Substitutions in a minibinder designed against a betaproteobacterial acyl carrier protein

The target was acyl carrier protein from Betaproteobacteria.

Target sequence: MDILTVIRDFLHDRLEIDPATIQPETTLAELQIDSLMLVELIFECEDKFHVTFERDTPAPKNIGELVVIVEEFIAESKKTEQT

Starting binder sequence: NIKELIKAIKEQVEKYIKELKERAKELMKKLKKEFYEEIKKIIKEGGGEGPPEEIEKAKKRYIRKKYFIPYFFEIQIEKIEEEEEELILLLLLQ

In silico complex, binder last:
């Protein structure tokens, strides 16, 4: 499942945002996503991709940064699961 | 006038903070419910006894997520309060 698609589906379901308007350069501020909504999105990504986010992970400024963070944790989780 | 505008800003901030508190509580309840359902499933599939490794895994996941909520709640509160103070100051300097 594509990470951007998961993010788009979540935001559409929770905030009724048109998925087509969500691009990597779209900022979280533009979407009015507060810190608790970000936590909910992080939890959704953890569940969908079987990854573990660290609490001290820097907050992303835009969707592209969030995607990169998720990709990094997926890669790290694959190493752990394979052992 | 400016005094009425400042009052309106404070009322909106207070309303948003109350809403944020309720969302944080609801997220905590959802997390606890998901944890309970996960433990229940592990025990059922283990024949009434849950494998220690699976239960420990579920506990670690729950505890980690549980700490995320107050951490990000405080970050959002600090941002809101800083923005409120800055906006009010700018209005008073006009």
């Amino acid at each position: 499942m594509d990470i951007l698609t998961v993010i788009r589906d979540f935001l559409h379901d929770r905030l009724e945002i048109d998925p087509a308007t969500i691009q990597p350069e779209t900022t979280l501020a533009e979407l009015q996503i507060d810190s608790l909504m970000l936590v909910e999105l992080i939890f959704e990504c953890e569940d969908k991709f079987h990854v573990t986010f660290e609490r001290d992970t820097p907050a992303p400024k835009n969707i592209g940064e969030l995607v990169v963070i998720v990709e990094e944790f997926i890669a790290e989780s694959k190493k752990t699961e394979q052992t | 006038n400016i005094k009425e505008l400042i009052k309106a800003i404070k009322e909106q901030v207070e309303k948003y903070i109350k809403e944020l508190k309720e969302r944080a509580k609801e997220l905590m309840k959802k997390l606890k419910k998901e944890f309970y359902e996960e433990i229940k499933k592990i025990i059922k599939e283990g024949g009434g006894e849950g494998p220690p490794e699976e239960i420990e895994k579920a506990k670690k996941r729950y505890i980690r997520k549980k700490y995320f909520i107050p951490y990000f709640f405080e970050i959002q509160i600090e941002k809101i309060e800083e923005e409120e103070e800055e906006l009010i100051l700018l209005l008073l300097l006009q």

All structures and outcomes were computed, so each verdict reflects a prediction and not a measurement.

Step 1 introduced R64E/F73I into the binder's second helix. R64 had formed a salt bridge with target E46, rested against T52 and hydrogen-bonded to the backbone of F53, while F73 had touched target L36. Predicted affinity diminished relative to the starting design, which remained the incumbent. The variant could not be placed reliably on the target. Reversing the charge beside E46 plausibly turned attraction into repulsion, although the effects of the two substitutions could not be separated.

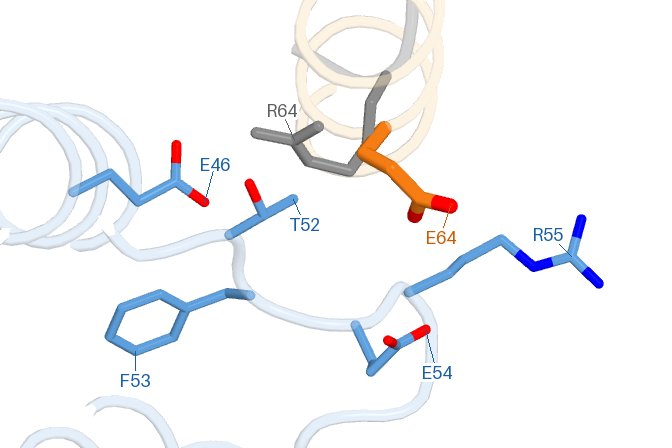
R64E with target E46, T52, F53, E54 and R55; close-ups show the old side chain in gray, the new one in orange and target residues in blue. The close-ups each come from a single predicted structure, whose polar contacts are dashed; a bond that most other predictions lack is treated as absent in the text.

Step 2 combined F73H/I75M, replacing the ring that lay against target L36 and an isoleucine that only grazed target S35. Modelled binding moved downward, and the incumbent was kept. No dependable bound arrangement emerged. A more polar histidine may be a poor partner for leucine, but the methionine could also have been responsible.

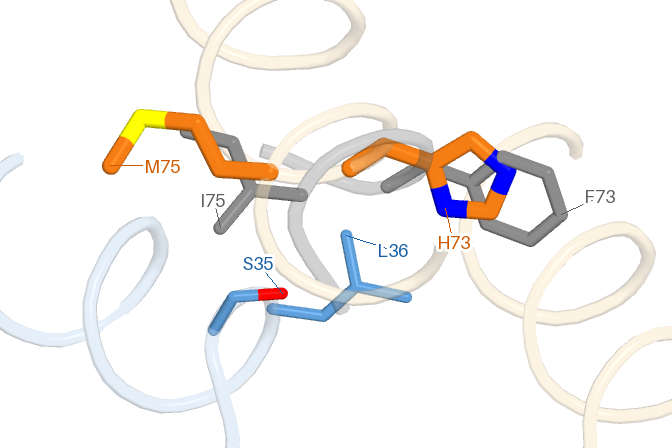
F73H/I75M with target S35 and L36.

Step 3 made Y16F in the first helix, where the tyrosine had hydrogen-bonded to target D34. Predicted binding got worse, and the substitution was dropped. The variant's position on the target was uncertain. Phenylalanine keeps the ring but lacks the hydroxyl, which suggests that the bond to D34 helped to anchor the starting design.

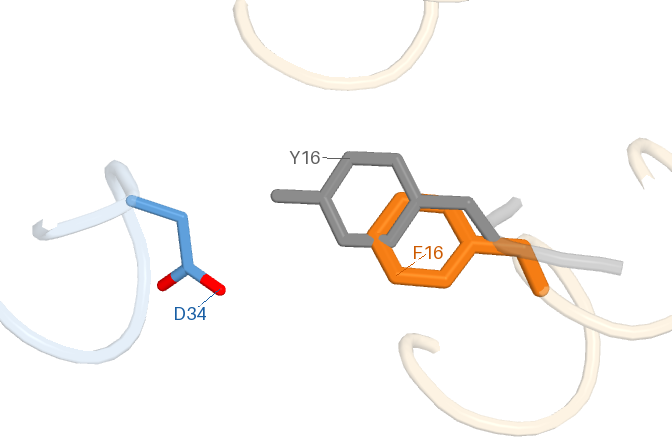
Y16F with target D34.

Step 4 made L27A, shortening a first-helix leucine that had rested against target E40. Predicted affinity improved greatly, and the variant became the incumbent. The binder shifted, bringing A27 against target L36 and binder R61 and R64 against target F43, while binder Y67 hydrogen-bonded to the backbone of target R55. Binder Y16 and L20 lost their respective contacts with target D34 and L36, and binder K30 moved away from the like charge of target R14. Removing a bulky nonpolar group from beside a carboxylate may have allowed a better fit, though the gain could not be traced to any one contact.

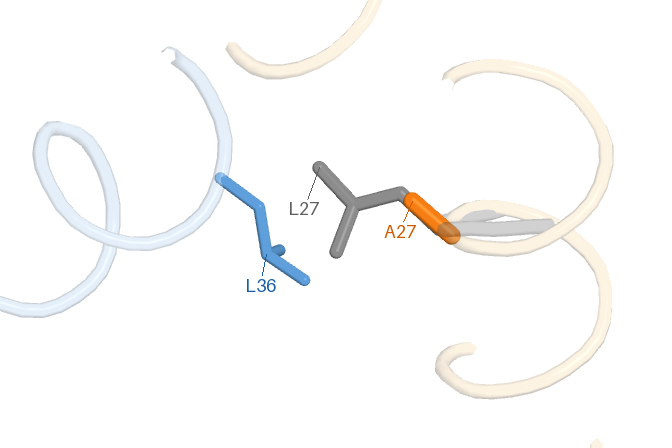
L27A with target L36, the previous binder superimposed on the new binding position.

Step 5 added K65R/F68L in the second helix. In the incumbent, K65 had formed a salt bridge with target E40 and touched F43, and F68 had contacted target V39, F43, F53, E54 and R55. Computed binding moved upward, and both substitutions were carried forward.

The binder shifted again. R65 lay against target F43, hydrogen-bonded to its backbone and formed salt bridges with E46 and D47, while L68 touched target F43 and R55. Binder Y16 and L20 regained their earlier contacts and K30 returned near target R14, whereas the packing gained by binder A27, R61 and R64 was lost. Arginine's broad guanidinium group probably suited the adjacent acids, but this step did not separate its contribution from that of the leucine.

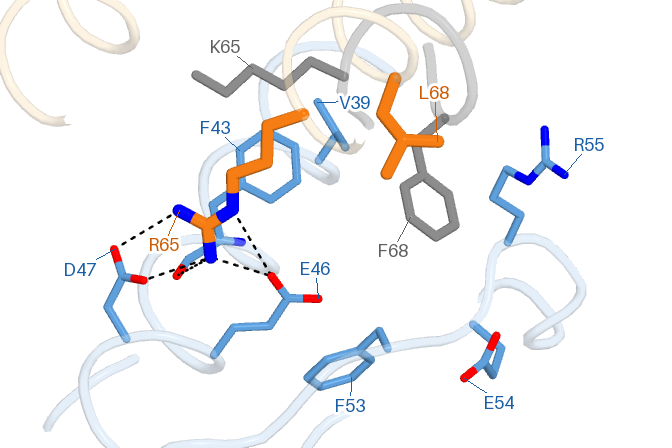
K65R/F68L with target V39, F43, E46, D47, F53, E54 and R55.

Step 6 made I75A, at the second-helix position that had only brushed target S35. Predicted binding got much worse, and I75 was retained. A75 had no persistent contact with the target. So marginal a contact does not explain so large a loss; the isoleucine may instead have supported the binder's own structure.

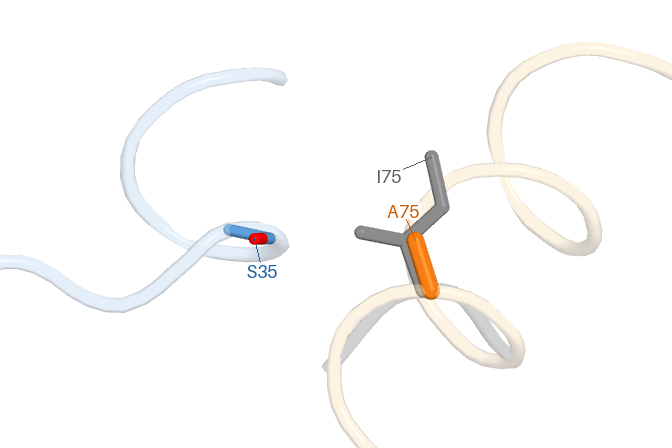
I75A with target S35.

Step 7 tested R64F, placing an aromatic ring where arginine had engaged target E46, T52 and the backbone of F53. Predicted affinity diminished sharply, and the incumbent stood. The modelled complex was too uncertain to assign contacts. Phenylalanine offers a surface for packing but can supply neither the salt bridge nor the side-chain hydrogen bond, so those polar interactions were probably important.

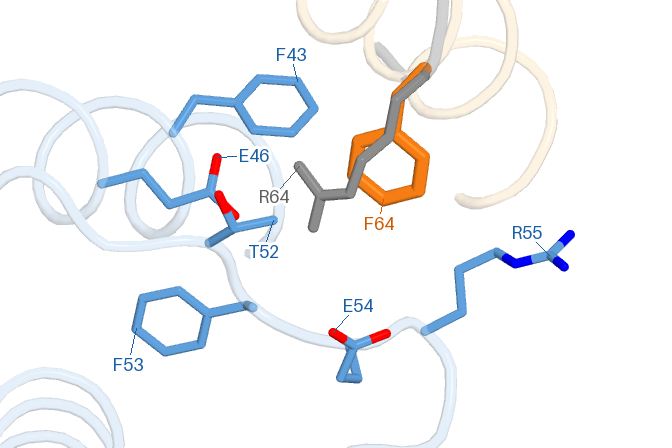
R64F superimposed on the incumbent's binding position, with target F43, E46, T52, F53, E54 and R55.

Step 8 made F72A, removing a second-helix ring that had lain against target S35 and V39. Modelled binding moved upward, and the variant became the incumbent. A72 kept both contacts and also reached target L36. A methyl group apparently sufficed here, and it may have let the binder's helix sit more snugly against the target helix carrying these residues.

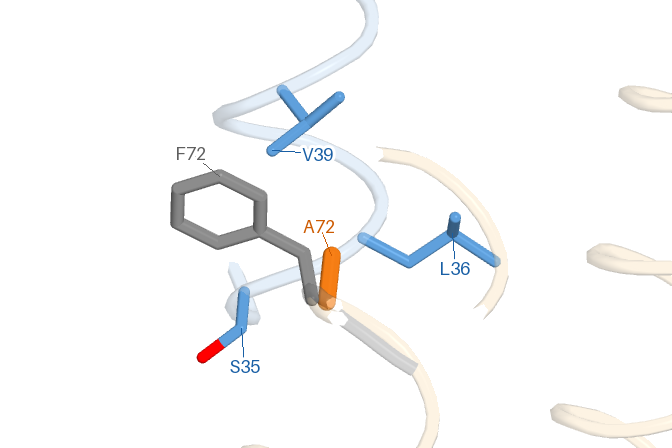
F72A with target S35, L36 and V39.

Step 9 restored the original lysine through R65K. The arginine had contacted target F43, including its backbone, and had paired with both E46 and D47. Predicted binding got worse, so R65 stayed. K65 kept the F43 packing and the D47 salt bridge but lost E46 and the backbone hydrogen bond, and binder A72 no longer touched target S35. Because the charge was unchanged, the result pointed to arginine's ability to engage several partners at once, and supported a role for K65R in step 5.

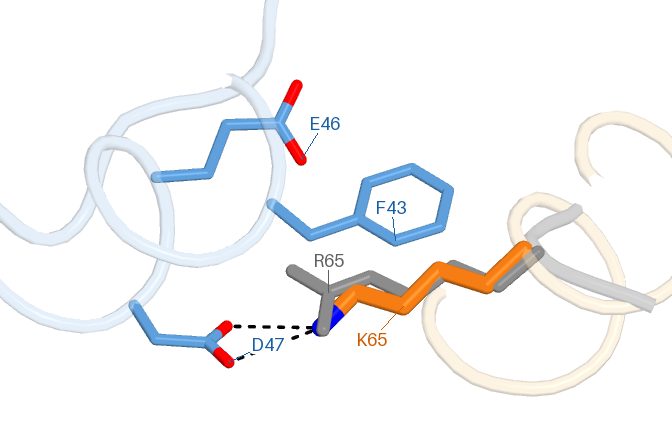
R65K with target F43, E46 and D47.

Step 10 made E37R, reversing the charge of a first-helix residue that had no lasting contact with the target. Predicted affinity was essentially retained, and the incumbent was not replaced. R37 likewise found no steady partner, so the charge at this site probably mattered little to the interface.

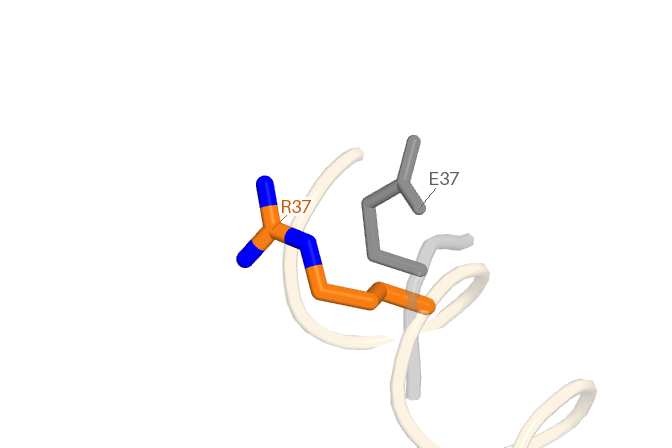
E37R, with no target residue near enough to be drawn.

Step 11 made Q76Y in the second helix. The glutamine had rested against target D34 and hydrogen-bonded to both the side chain and the backbone of S35. Computed binding moved steeply downward, and the variant was discarded. It had no well-defined position on the target. A rigid, bulky ring may have been hard to accommodate beside D34 and S35, although this step alone could not distinguish crowding from lost hydrogen bonds.

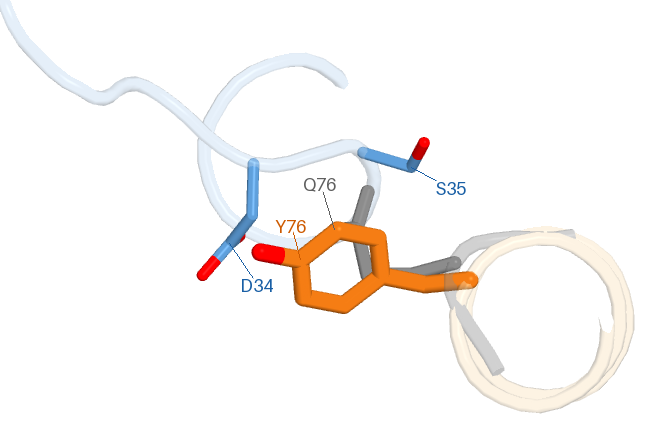
Q76Y with target D34 and S35.

Step 12 made R23W in the first helix, where arginine had formed a salt bridge with target D34 and lain against L36. Predicted binding got far worse, and R23 was kept. No reliable contacts could be read from the variant. Arginine probably suited this site by offering a charged tip to the aspartate and an aliphatic stem to the leucine, whereas tryptophan is uncharged and much wider.

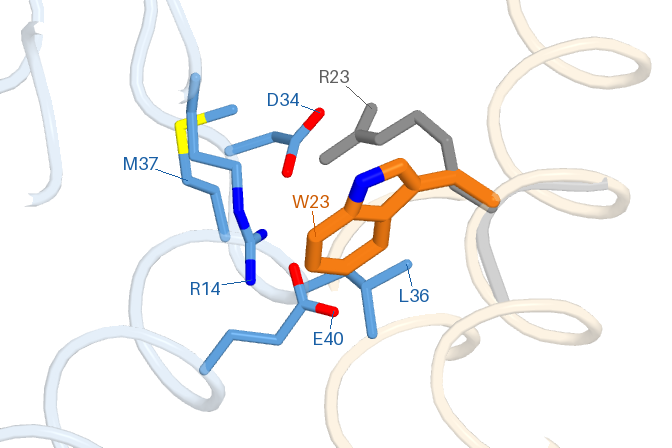
R23W superimposed on the incumbent's binding position, with target R14, D34, L36, M37 and E40.

Step 13 replaced adjacent arginines through R64T/R65H. Between them, they had paired with target E46 and D47, touched F43 and T52, and bonded to the backbones of F43 and F53. Predicted affinity diminished greatly, and neither substitution was adopted. The bound arrangement was again uncertain. Threonine is short and histidine is mostly neutral, so the pair probably served the acidic patch poorly. This agreed with the earlier losses at both positions, though each substitution's share was unknown.

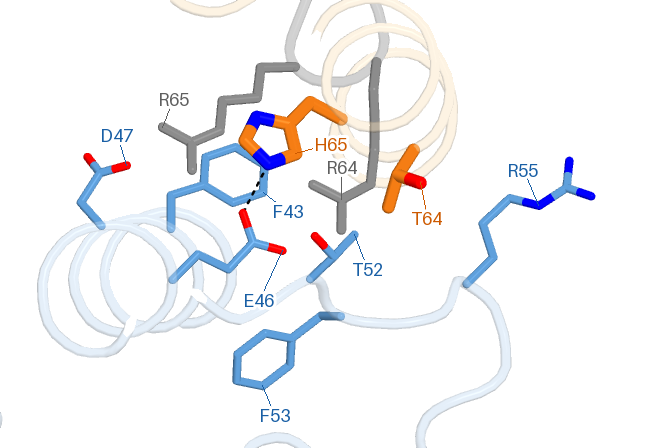
R64T/R65H with target F43, E46, D47, T52, F53 and R55.

Step 14 combined K21P/E53R, in the binder's first and second helices respectively. Neither original residue had been in sustained contact with the target. Modelled binding moved downward, leaving the incumbent in place. Neither new residue engaged the target, so contacts did not account for the result. Proline lacks the backbone amide hydrogen used in helical bonding and may have distorted the stretch bearing binder L20 and R23, but it was not tested alone.

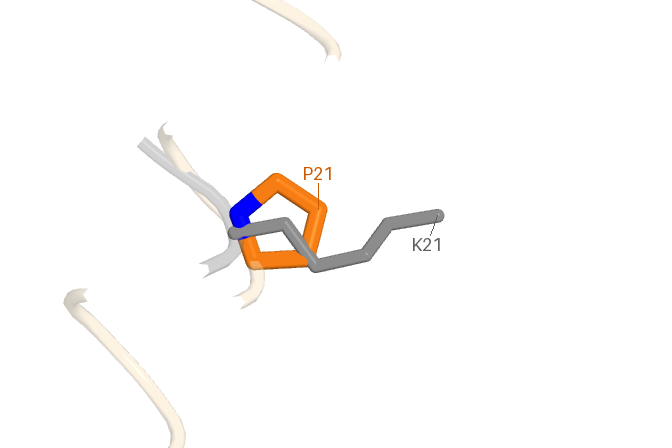
K21P, with no target residue within drawing range.

Step 15 made Q76A, trimming the side chain that had touched target D34 and hydrogen-bonded to S35. Predicted binding stayed about where it was, and the incumbent kept Q76. A76 hydrogen-bonded to target S35 through its own backbone, and binder A72 gained a similar bond. These may have compensated for the missing amide. The tolerance of alanine suggested that the loss with Q76Y owed more to bulk than to the removal of glutamine.

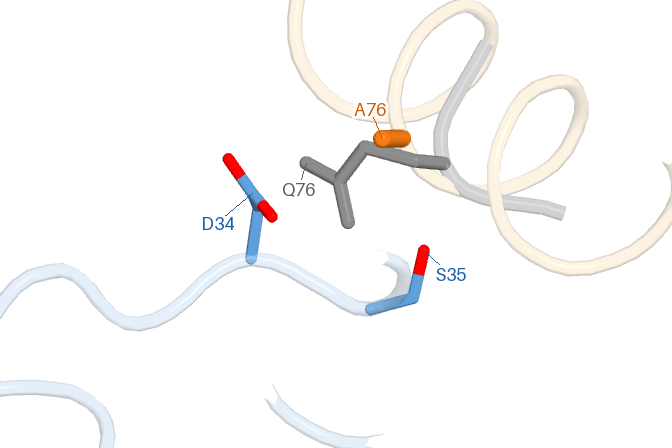
Q76A with target D34 and S35.

Step 16 made G50E in the loop between the binder's helices, where glycine had made no stable target contact. Predicted affinity was roughly retained, and the substitution was not carried forward. E50 also stayed out of the interface, and the loop apparently had room for a charged side chain.

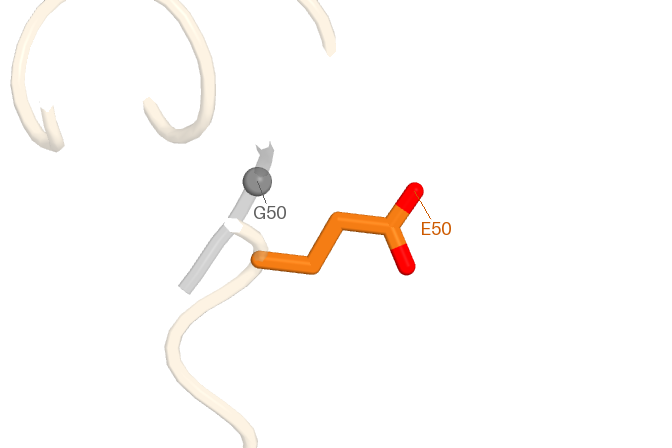
G50E, with no target residue close enough to appear.

Step 17 made L93A near the end of the second helix, where leucine had not consistently touched the target. Computed binding moved neither up nor down to any clear degree, and the incumbent remained. A93 was similarly unengaged, consistent with a position remote from the binding surface.

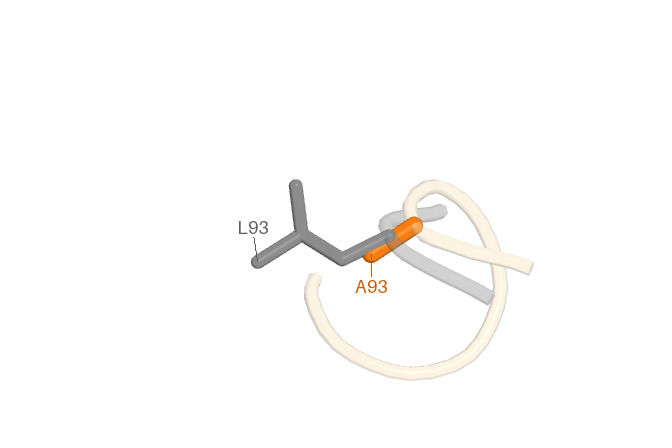
L93A, with no target residue near enough to be shown.

The best design overall carried L27A/K65R/F68L/F72A and was predicted to bind far better than the starting design, with a confidently modelled interface.

Final binder sequence: NIKELIKAIKEQVEKYIKELKERAKEAMKKLKKEFYEEIKKIIKEGGGEGPPEEIEKAKKRYIRRKYLIPYAFEIQIEKIEEEEEELILLLLLQ

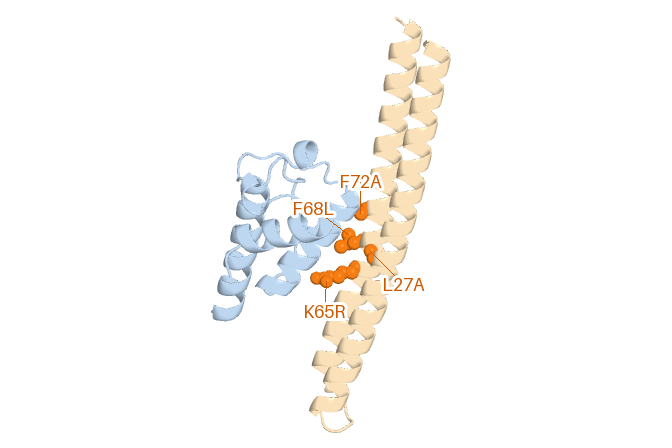
The final complex, with the target in pale blue, the binder in pale orange and side chains that differ from the start as orange spheres.

Taken together, the predictions favored a binder that met two acidic sites on the target with arginines and covered the nonpolar surface between them with modest side chains. At one site, binder R64 and R65 engaged target E46, D47 and nearby backbone, joined by a salt bridge from binder R61 to D47; even lysine was less favored at position 65. At the other, binder R23 and the hydroxyl of Y16 engaged target D34, while binder Q76 and K79 hydrogen-bonded to target S35. Between the sites, binder L20 and A72 covered target L36, A72 also met V39, and binder L68 and I69 lay against target F43.

The predictions preferred alanine to the larger original residues at binder positions 27 and 72, and accepted glutamine or alanine at 76. They also favored keeping I75 despite its marginal contact and, less certainly, F73, which was changed only alongside other residues. They disfavored replacing the arginines at 23, 64 and 65, placing a bulky ring at 76 and, tentatively, introducing proline into the first helix. Single substitutions away from the interface, at binder positions 37, 50 and 93, offered no predicted gain.